# Varying an antibody Fv against ribosomal RNA large subunit methyltransferase H

The target is ribosomal RNA large subunit methyltransferase H from a Bacteroidia bacterium.

Target sequence: MKVELLVIGKVKQGFVNEGIAEYEKRIKHFVKFKINRLPSPKIKSKDEIQIVNAESLKLLSQIDKQDNLILLEIGGKSYNTLQFSKFIDKNINGFGGKTIFLIGGAYGVSDELKKRANHKISMSEFTFTHDMAQLILLEQLYRGYTVLNKIPYHH

Starting Fv, numbered sequentially along each chain: VH: QVQLVQSGAEVKKPGASVKVSCKASGYTFTRHHMSWVRQAPGQGLEWMGWILPQIDKTSYNQKLQGRVTMTTDTSTSTAYMELRSLRSDDTAVYYCARLSKEYYASFDYWGQGTLVTVSS VL: DIVMTQSPDSLAVSLGERATINCKSSQSLGEGLLAFLLFTWYQQKPGQPPKLLIYWASFRASGVPDRFSGSGSGTDFTLTISSLQAEDVAVYYCQSAHGKVLTFGQGTKLEIK

Predicted structure:
């Protein structure tokens, strides 16, 4: 069983980078986990559609047919902490294969990636940058694992 | 450069409705929550609600008891706040304010404010 | 559900002196490293809309002088002005986010003594 965060581009803020590293470390105590960070595609256009398509092609190249793909998107299914811990148990622990959490770039992902997703989830009622999405996801994932393993963290 | 320009001052009688507009420019309108905040004379700030145009989702302050409706027109990048069944204690300056993505759940740009006076 | 309570309601401080404003939430805003992301300070001068001052509890917004600082965690947050200037006369508001709701404190009026 493996869990992966698949993202594109660098995290620019030092505080956010430090938070990501801390929660990555904590998550690794519960599950085999890594961050697969792809470099941004080199394209000349500033057209959002062209950027989204180039990014989505790179992301798709990292996803095998049998992988369990969880897409983070606005409008995806929302979970409270207990519901998310049950989601982890059923859909990650119960799956047994490789699970990929995917965060798109600033402009989102292609329709092909949306159709490929096995699950679509939302982490917050508020919008945030691509960088912040990573930190929020890792904190929520860690929080879910602490509930499953009955470790004090969630109130 | 982000700008939020609101409609002009209004005078209303109790029981009427008011609809305040907020025209946005300088950013992708649909990808940011637009919130409304009011301030009665000499009083503090009161959050009224937000709308996210991208998915047409709203959240309202429950204390307004369903009297408020927030809408947008994405073709003109304009947000609207309608307050119904006006009372004298609804006299306030009404602000539109954008939620930042960079600063998460913080208002980074504000409109100039619209004075709504409800006179009995 | 969350109530944000500021103290004091008003404060008079001499020019060049330190001013301290406190804000307390009725519940913890969060745990771990992310608790700070949910807390904001605003400055409002007479006749003007509010202005973003401090985000993530302790980070100054663009253009905010370094005499302004924020601190705190859990339920207790503090705004400090290290050396009060005349242009700092304003009402200061804290704000939290919780779930899909945003909440302001009642405000603290800062005046020159």

All structures and mutational effects described here are computed predictions, not measurements.

## Variant 1

VH H33P, VH I55N and VL L37I: a far worse binder, by prediction. In the starting design, VH His33 in CDR-H1 hydrogen-bonds to the backbone of target Glu125 and lies against target Phe126 and Thr127. VH Ile55 meets target Ile74, and VL Leu37 meets target Met132.

The variant cannot be placed reliably on the target, so there are no new contacts to read. Proline cannot donate histidine's hydrogen bond, and asparagine is a polar partner for an isoleucine, so either could contribute. The starting design remains the running best.

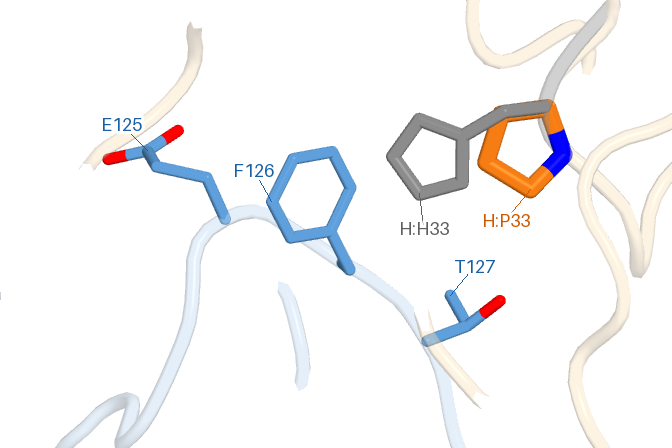
VH H33P, laid onto the earlier design's pose near target Glu125, Phe126 and Thr127, with the old side chain gray, the new one orange and target residues blue. Throughout, dashed lines are the polar contacts of just the one model drawn; the description keeps to bonds found in a majority of the models.

## Variant 2

VH L99I with VH Y104F is predicted to leave the binder about as potent as the running best. Both positions lie in CDR-H3. Ile99 rests against target Phe126, as leucine did. Without the hydroxyl, Phe104 loses the hydrogen bond to target Ser124, but it still touches that residue and target Phe126 and Phe128.

Contact with target Ile136 also goes, as does that between VH His33 and target Thr127, while VL Leu33 gains target Glu139. These small exchanges may cancel out. Neither mutation is kept.

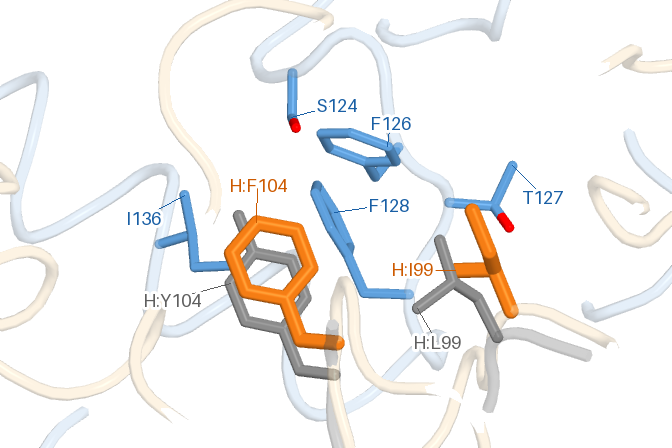
VH Y104F and L99I with target Ser124, Phe126, Thr127, Phe128 and Ile136.

## Variant 3

With VH L99I and VL L38Q, the complex is likely tighter than with the running best. VH Ile99 again meets target Phe126, while VL position 38 in CDR-L1 makes no lasting contact as either residue.

The differences appear elsewhere. VH Tyr104 gains target Thr127, and VL Leu33 gains target Ile136 and Glu139. VH His33 loses target Thr127, and VH Lys101 loses target Phe128. The loops may settle differently, but neither mutation can be credited alone. Both are carried forward.

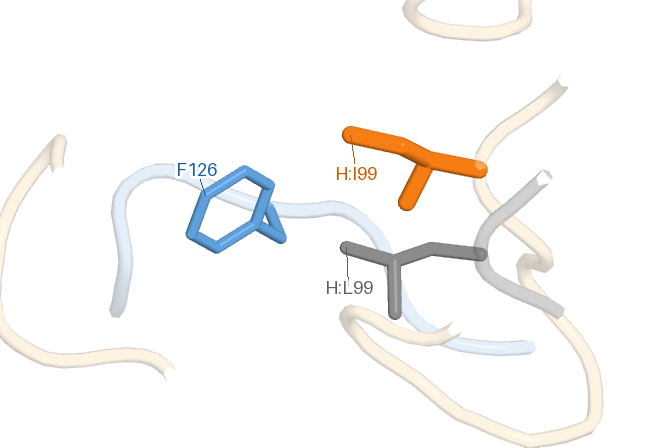
VH L99I beside target Phe126.

## Variant 4

VH Y104N and VL E31D: a worse binder in the prediction. VH Tyr104 lay along the target loop from Ser124 to Phe128. Asparagine hydrogen-bonds to the backbone of target Phe126 and Thr127 and still touches Phe128, but it offers no ring.

VL Asp31 keeps the hydrogen bond to target Thr81, trades target His154 for Arg143 and adds a backbone hydrogen bond to target Gln140. VL Leu37 loses target Phe128. The new hydrogen bonds may not repay the lost aromatic surface, since polar groups must shed water to form them. The running best stands.

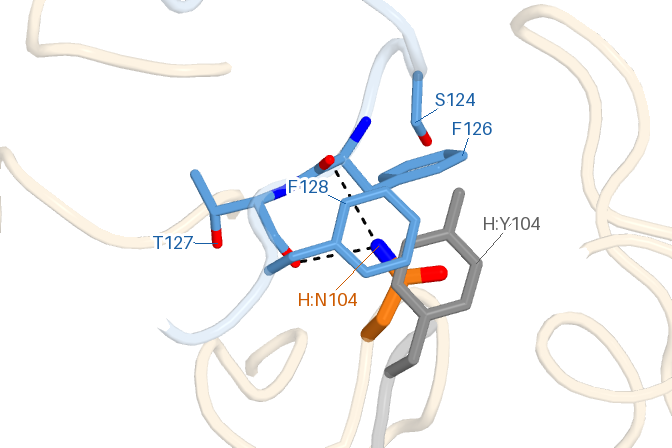
VH Y104N with target Ser124, Phe126, Thr127 and Phe128.

## Variant 5

VH T28Y, H33D and K57H may render the binder far less potent than the running best. All three original residues made polar contacts: VH Thr28 hydrogen-bonded to target Glu48, VH His33 to the backbone of target Glu125, and VH Lys57 formed a salt bridge with that same glutamate.

No dependable pose emerges. Plausibly, adding a negative charge near target Glu125 while replacing its lysine partner with a mostly neutral histidine is costly. The variant is dropped.

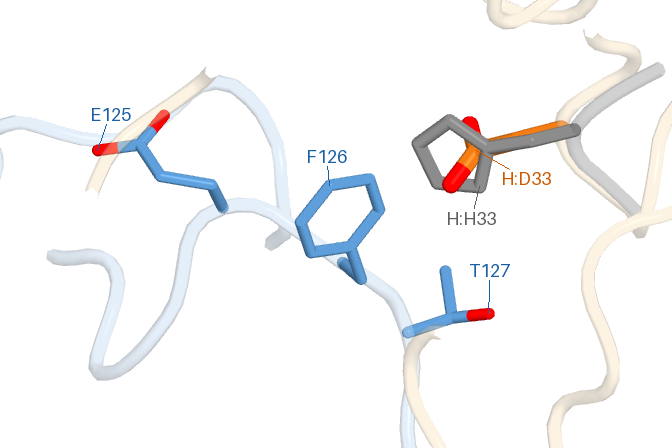
VH H33D with target Glu125, Phe126 and Thr127.

## Variant 6

The complex bearing VL G32L and L34P is likely about as tight as with the running best. In CDR-L1, Gly32 only grazed target Glu139 and Arg143, and leucine similarly grazes Glu139 and Gln140. Position 34 moves from target Phe128 to Glu139 on becoming proline.

VL Leu37 also loses target Phe128, but VH Lys101 regains it, which may compensate. This stretch of CDR-L1 appears to tolerate some reshaping. Neither mutation is kept.

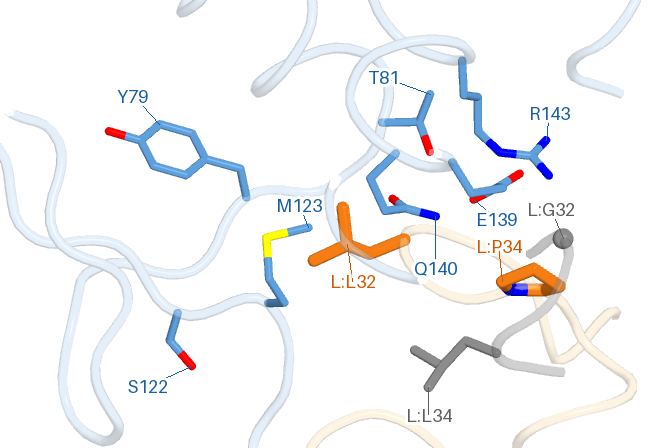
VL L34P and G32L, with target residues including Met123, Glu139, Gln140 and Arg143.

## Variant 7

VH Y104F and VL V101T: a better predicted binder. VH Phe104 gives up the hydrogen bond to target Ser124 but keeps the ring's contacts with target Ser124, Phe126, Thr127 and Phe128. VL Thr101 in CDR-L3 brushes target Phe126, where valine had no persistent contact, and VL Leu34 gains target Ile136.

The hydroxyl therefore seems dispensable. Y104F was also part of the neutral variant 2, so the gain may depend on VL Thr101 or on the VL Gln38 now present. Both mutations join the running best.

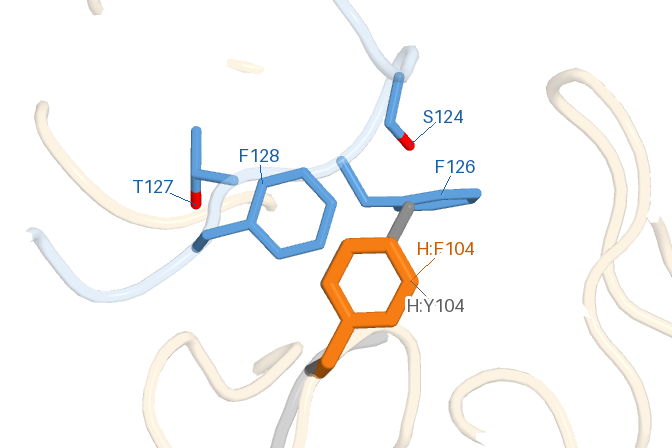
VH Y104F with target Ser124, Phe126, Thr127 and Phe128.

## Variant 8

VL L33A with VL L37F is expected to make the binder less potent than the running best. VL Leu33 spanned Leu135, Ile136 and Glu139 on a target helix. Alanine reaches only Glu139, to which its backbone also hydrogen-bonds.

VL Phe37 touches target Met132 and Ile136, just as leucine did, and VL Leu34 loses target Phe128. The likeliest reading is that the helix loses hydrophobic cover that the larger ring does not replace. The running best is unchanged.

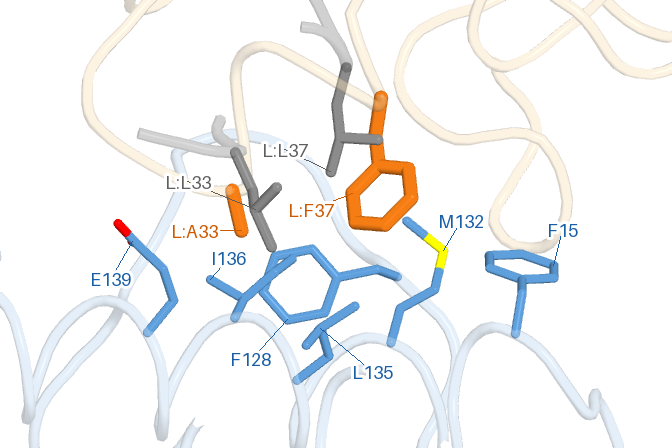
VL L37F and L33A with target Phe15, Phe128, Met132, Leu135, Ile136 and Glu139.

## Variant 9

With VH I99V, VL L33N and VL T101W, the complex is likely far looser than with the running best, and its geometry is too uncertain to interpret. Valine shortens a side chain that met target Phe126, and tryptophan adds bulk where threonine only skimmed that ring.

Asparagine puts a polar amide where VL Leu33 covered target Leu135 and Ile136. Together with variant 8, this suggests a preference for a sizeable nonpolar residue there, though neither variant isolates it. Nothing is carried forward.

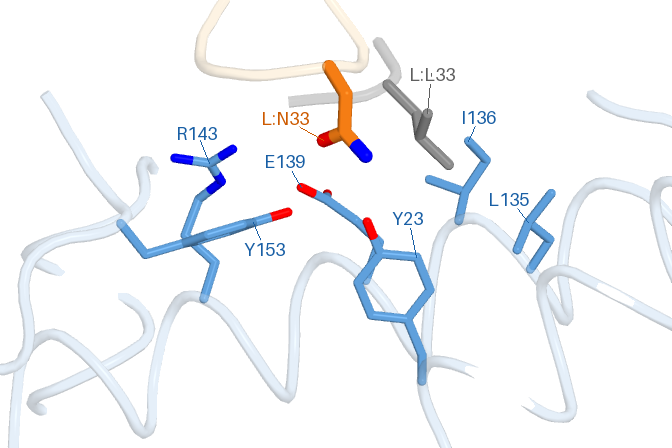
VL L33N, laid onto the earlier design's pose, with target residues including Tyr23, Leu135, Ile136 and Glu139.

## Variant 10

VH I55F, VH F104Y and VL G99K: a worse binder as modelled. VH Phe55 keeps target Ile74 and adds Gly75. VH Tyr104 restores the hydrogen bond to target Ser124, and VL Lys99 stays as marginal to target Glu125 and Phe126 as glycine was.

The contacts do not explain the decline. Losing glycine's backbone freedom in CDR-L3 is one possible cost. The running best stands.

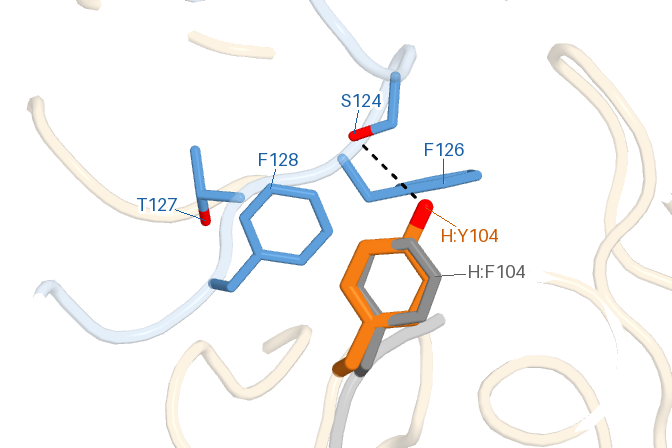
VH F104Y with target Ser124, Phe126, Thr127 and Phe128.

## Variant 11

VH T28S and F104W may leave the binder less potent than the running best. VH Ser28 loses threonine's faint contact with target Glu48. VH Trp104 keeps target Phe126 and Phe128 and reaches Ile136, but leaves Ser124 and Thr127.

VH Lys101 gains target Phe128 and a backbone hydrogen bond with target Thr129, and VL Leu33 swaps target Ile136 for Tyr23. Meanwhile, VH Leu52 loses target Ile74, and VL Glu31 loses its hydrogen bond to target Thr81. Such scattered changes suggest that the bulky indole shifts the whole fit. The variant is set aside.

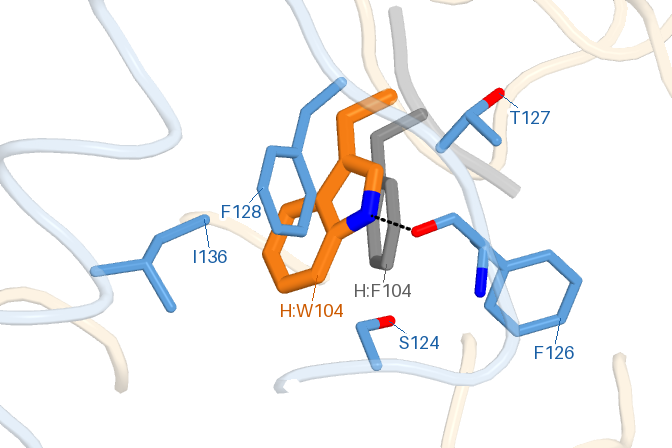
VH F104W with target Ser124, Phe126, Thr127, Phe128 and Ile136.

## Variant 12

The complex bearing VH F104L and VL L102W is likely far looser than with the running best. Both original residues touched target Phe126, and the variant has no credible placement. Leucine lacks the flat face that VH Phe104 laid along the target loop, while tryptophan may crowd the space VL Leu102 filled. Both are discarded.

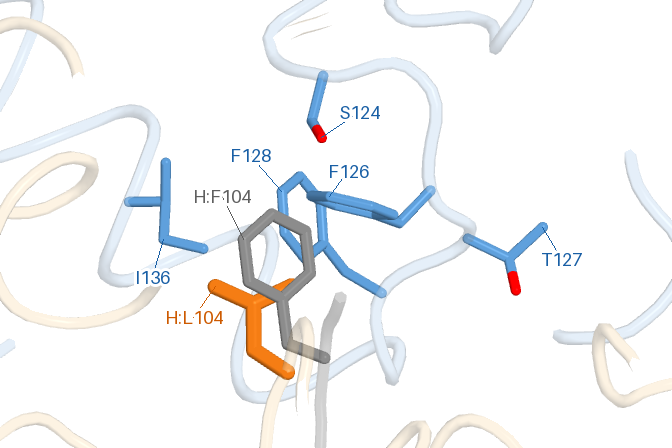
VH F104L with target Ser124, Phe126, Thr127, Phe128 and Ile136.

## Variant 13

VH L52V, VH I99V and VL L34F: a far worse predicted binder, with no trustworthy pose. The valines shorten side chains that reached target Ile74 and Phe126, respectively, and phenylalanine enlarges one that sat against target Phe128 and Ile136.

All three remain hydrophobic, so size and shape probably matter too. VH I99V also appeared in variant 9, which makes it a suspect without proving it responsible. The running best is retained.

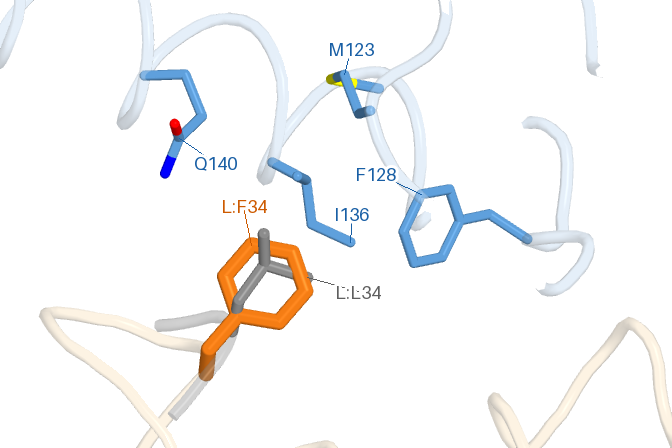
VL L34F with target Met123, Phe128, Ile136 and Gln140.

## Variant 14

VH H32Y, VL A57I and VL A61L are predicted to make the binder more potent than the running best. None of these positions holds a consistent contact with the target before or after, so contacts cannot account for the gain.

VH Tyr32 sits between the contacting Arg31 and His33 of CDR-H1, and the VL pair lies in CDR-L2, following Trp56. Larger side chains might brace these loops, but that is conjecture. All three are carried forward.

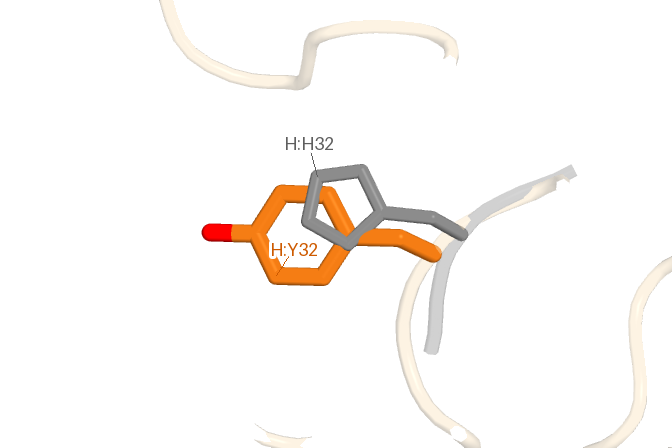
VH H32Y, with no target residue near enough to be drawn.

## Variant 15

With VH I99P, VH S100N and VL F59L, the complex is likely far looser than with the running best. VH Ile99 lay against target Phe126, VH Ser100 only skimmed target Thr127, and VL Phe59 no longer had a stable contact.

The prediction settles on no reliable arrangement. Proline restricts the backbone and removes its amide hydrogen, which could distort the base of CDR-H3. These mutations are not kept.

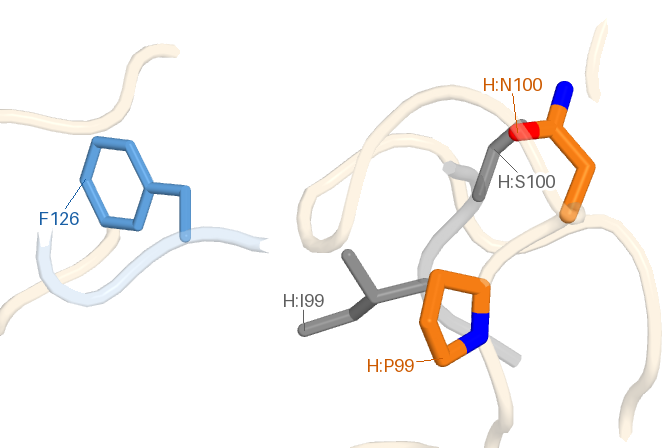
VH I99P and S100N beside target Phe126.

## The overall best design

Variant 14 is the overall best and is predicted to bind far better than the start, with a confidently modelled interface. It carries VH H32Y, L99I and Y104F, and VL L38Q, A57I, A61L and V101T.

Final sequence: VH: QVQLVQSGAEVKKPGASVKVSCKASGYTFTRYHMSWVRQAPGQGLEWMGWILPQIDKTSYNQKLQGRVTMTTDTSTSTAYMELRSLRSDDTAVYYCARISKEYFASFDYWGQGTLVTVSS VL: DIVMTQSPDSLAVSLGERATINCKSSQSLGEGLLAFLQFTWYQQKPGQPPKLLIYWISFRLSGVPDRFSGSGSGTDFTLTISSLQAEDVAVYYCQSAHGKTLTFGQGTKLEIK

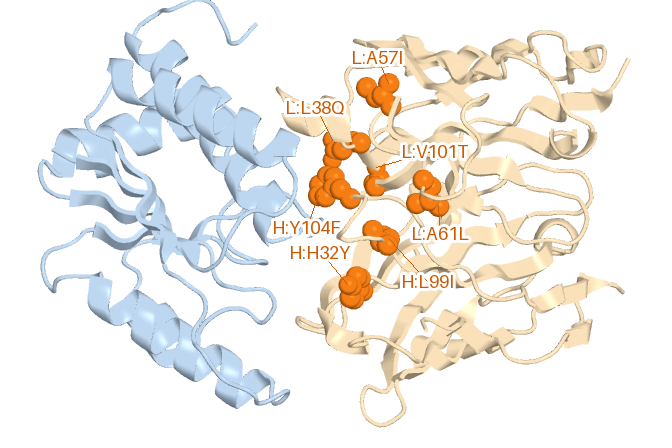
The whole final complex, with the target pale blue, the binder pale orange and side chains that differ from the start as orange spheres.

## What this target wants from a binder

The predictions favor enclosing target Phe126 with VH His33, Trp50, Ile99, Phe104 and Ala105, and VL Leu102. At VH 104 they favor a six-membered aromatic ring, with the hydroxyl optional. At VH 99, leucine or isoleucine fits.

They also favor nonpolar cover for target Met132, Leu135 and Ile136, shared among VL Leu33, Leu34, Leu37 and Trp56, and for target Ile74, from VH Leu52 and Ile55. Polar partners complete the site: VH Lys57 and His33 for target Glu125, VH Arg31 for target Glu48, and VL Glu31 for target Thr81.

The predictions disfavor variants that shrink or crowd the residues around target Phe126, put proline at VH 33 or 99, place an acid near target Glu125, or make VL 33 small or polar. Added hydrogen bonds did not guarantee a gain, while changes outside the contact surface sometimes accompanied one. Every variant combined mutations, so these preferences remain inferences about individual positions.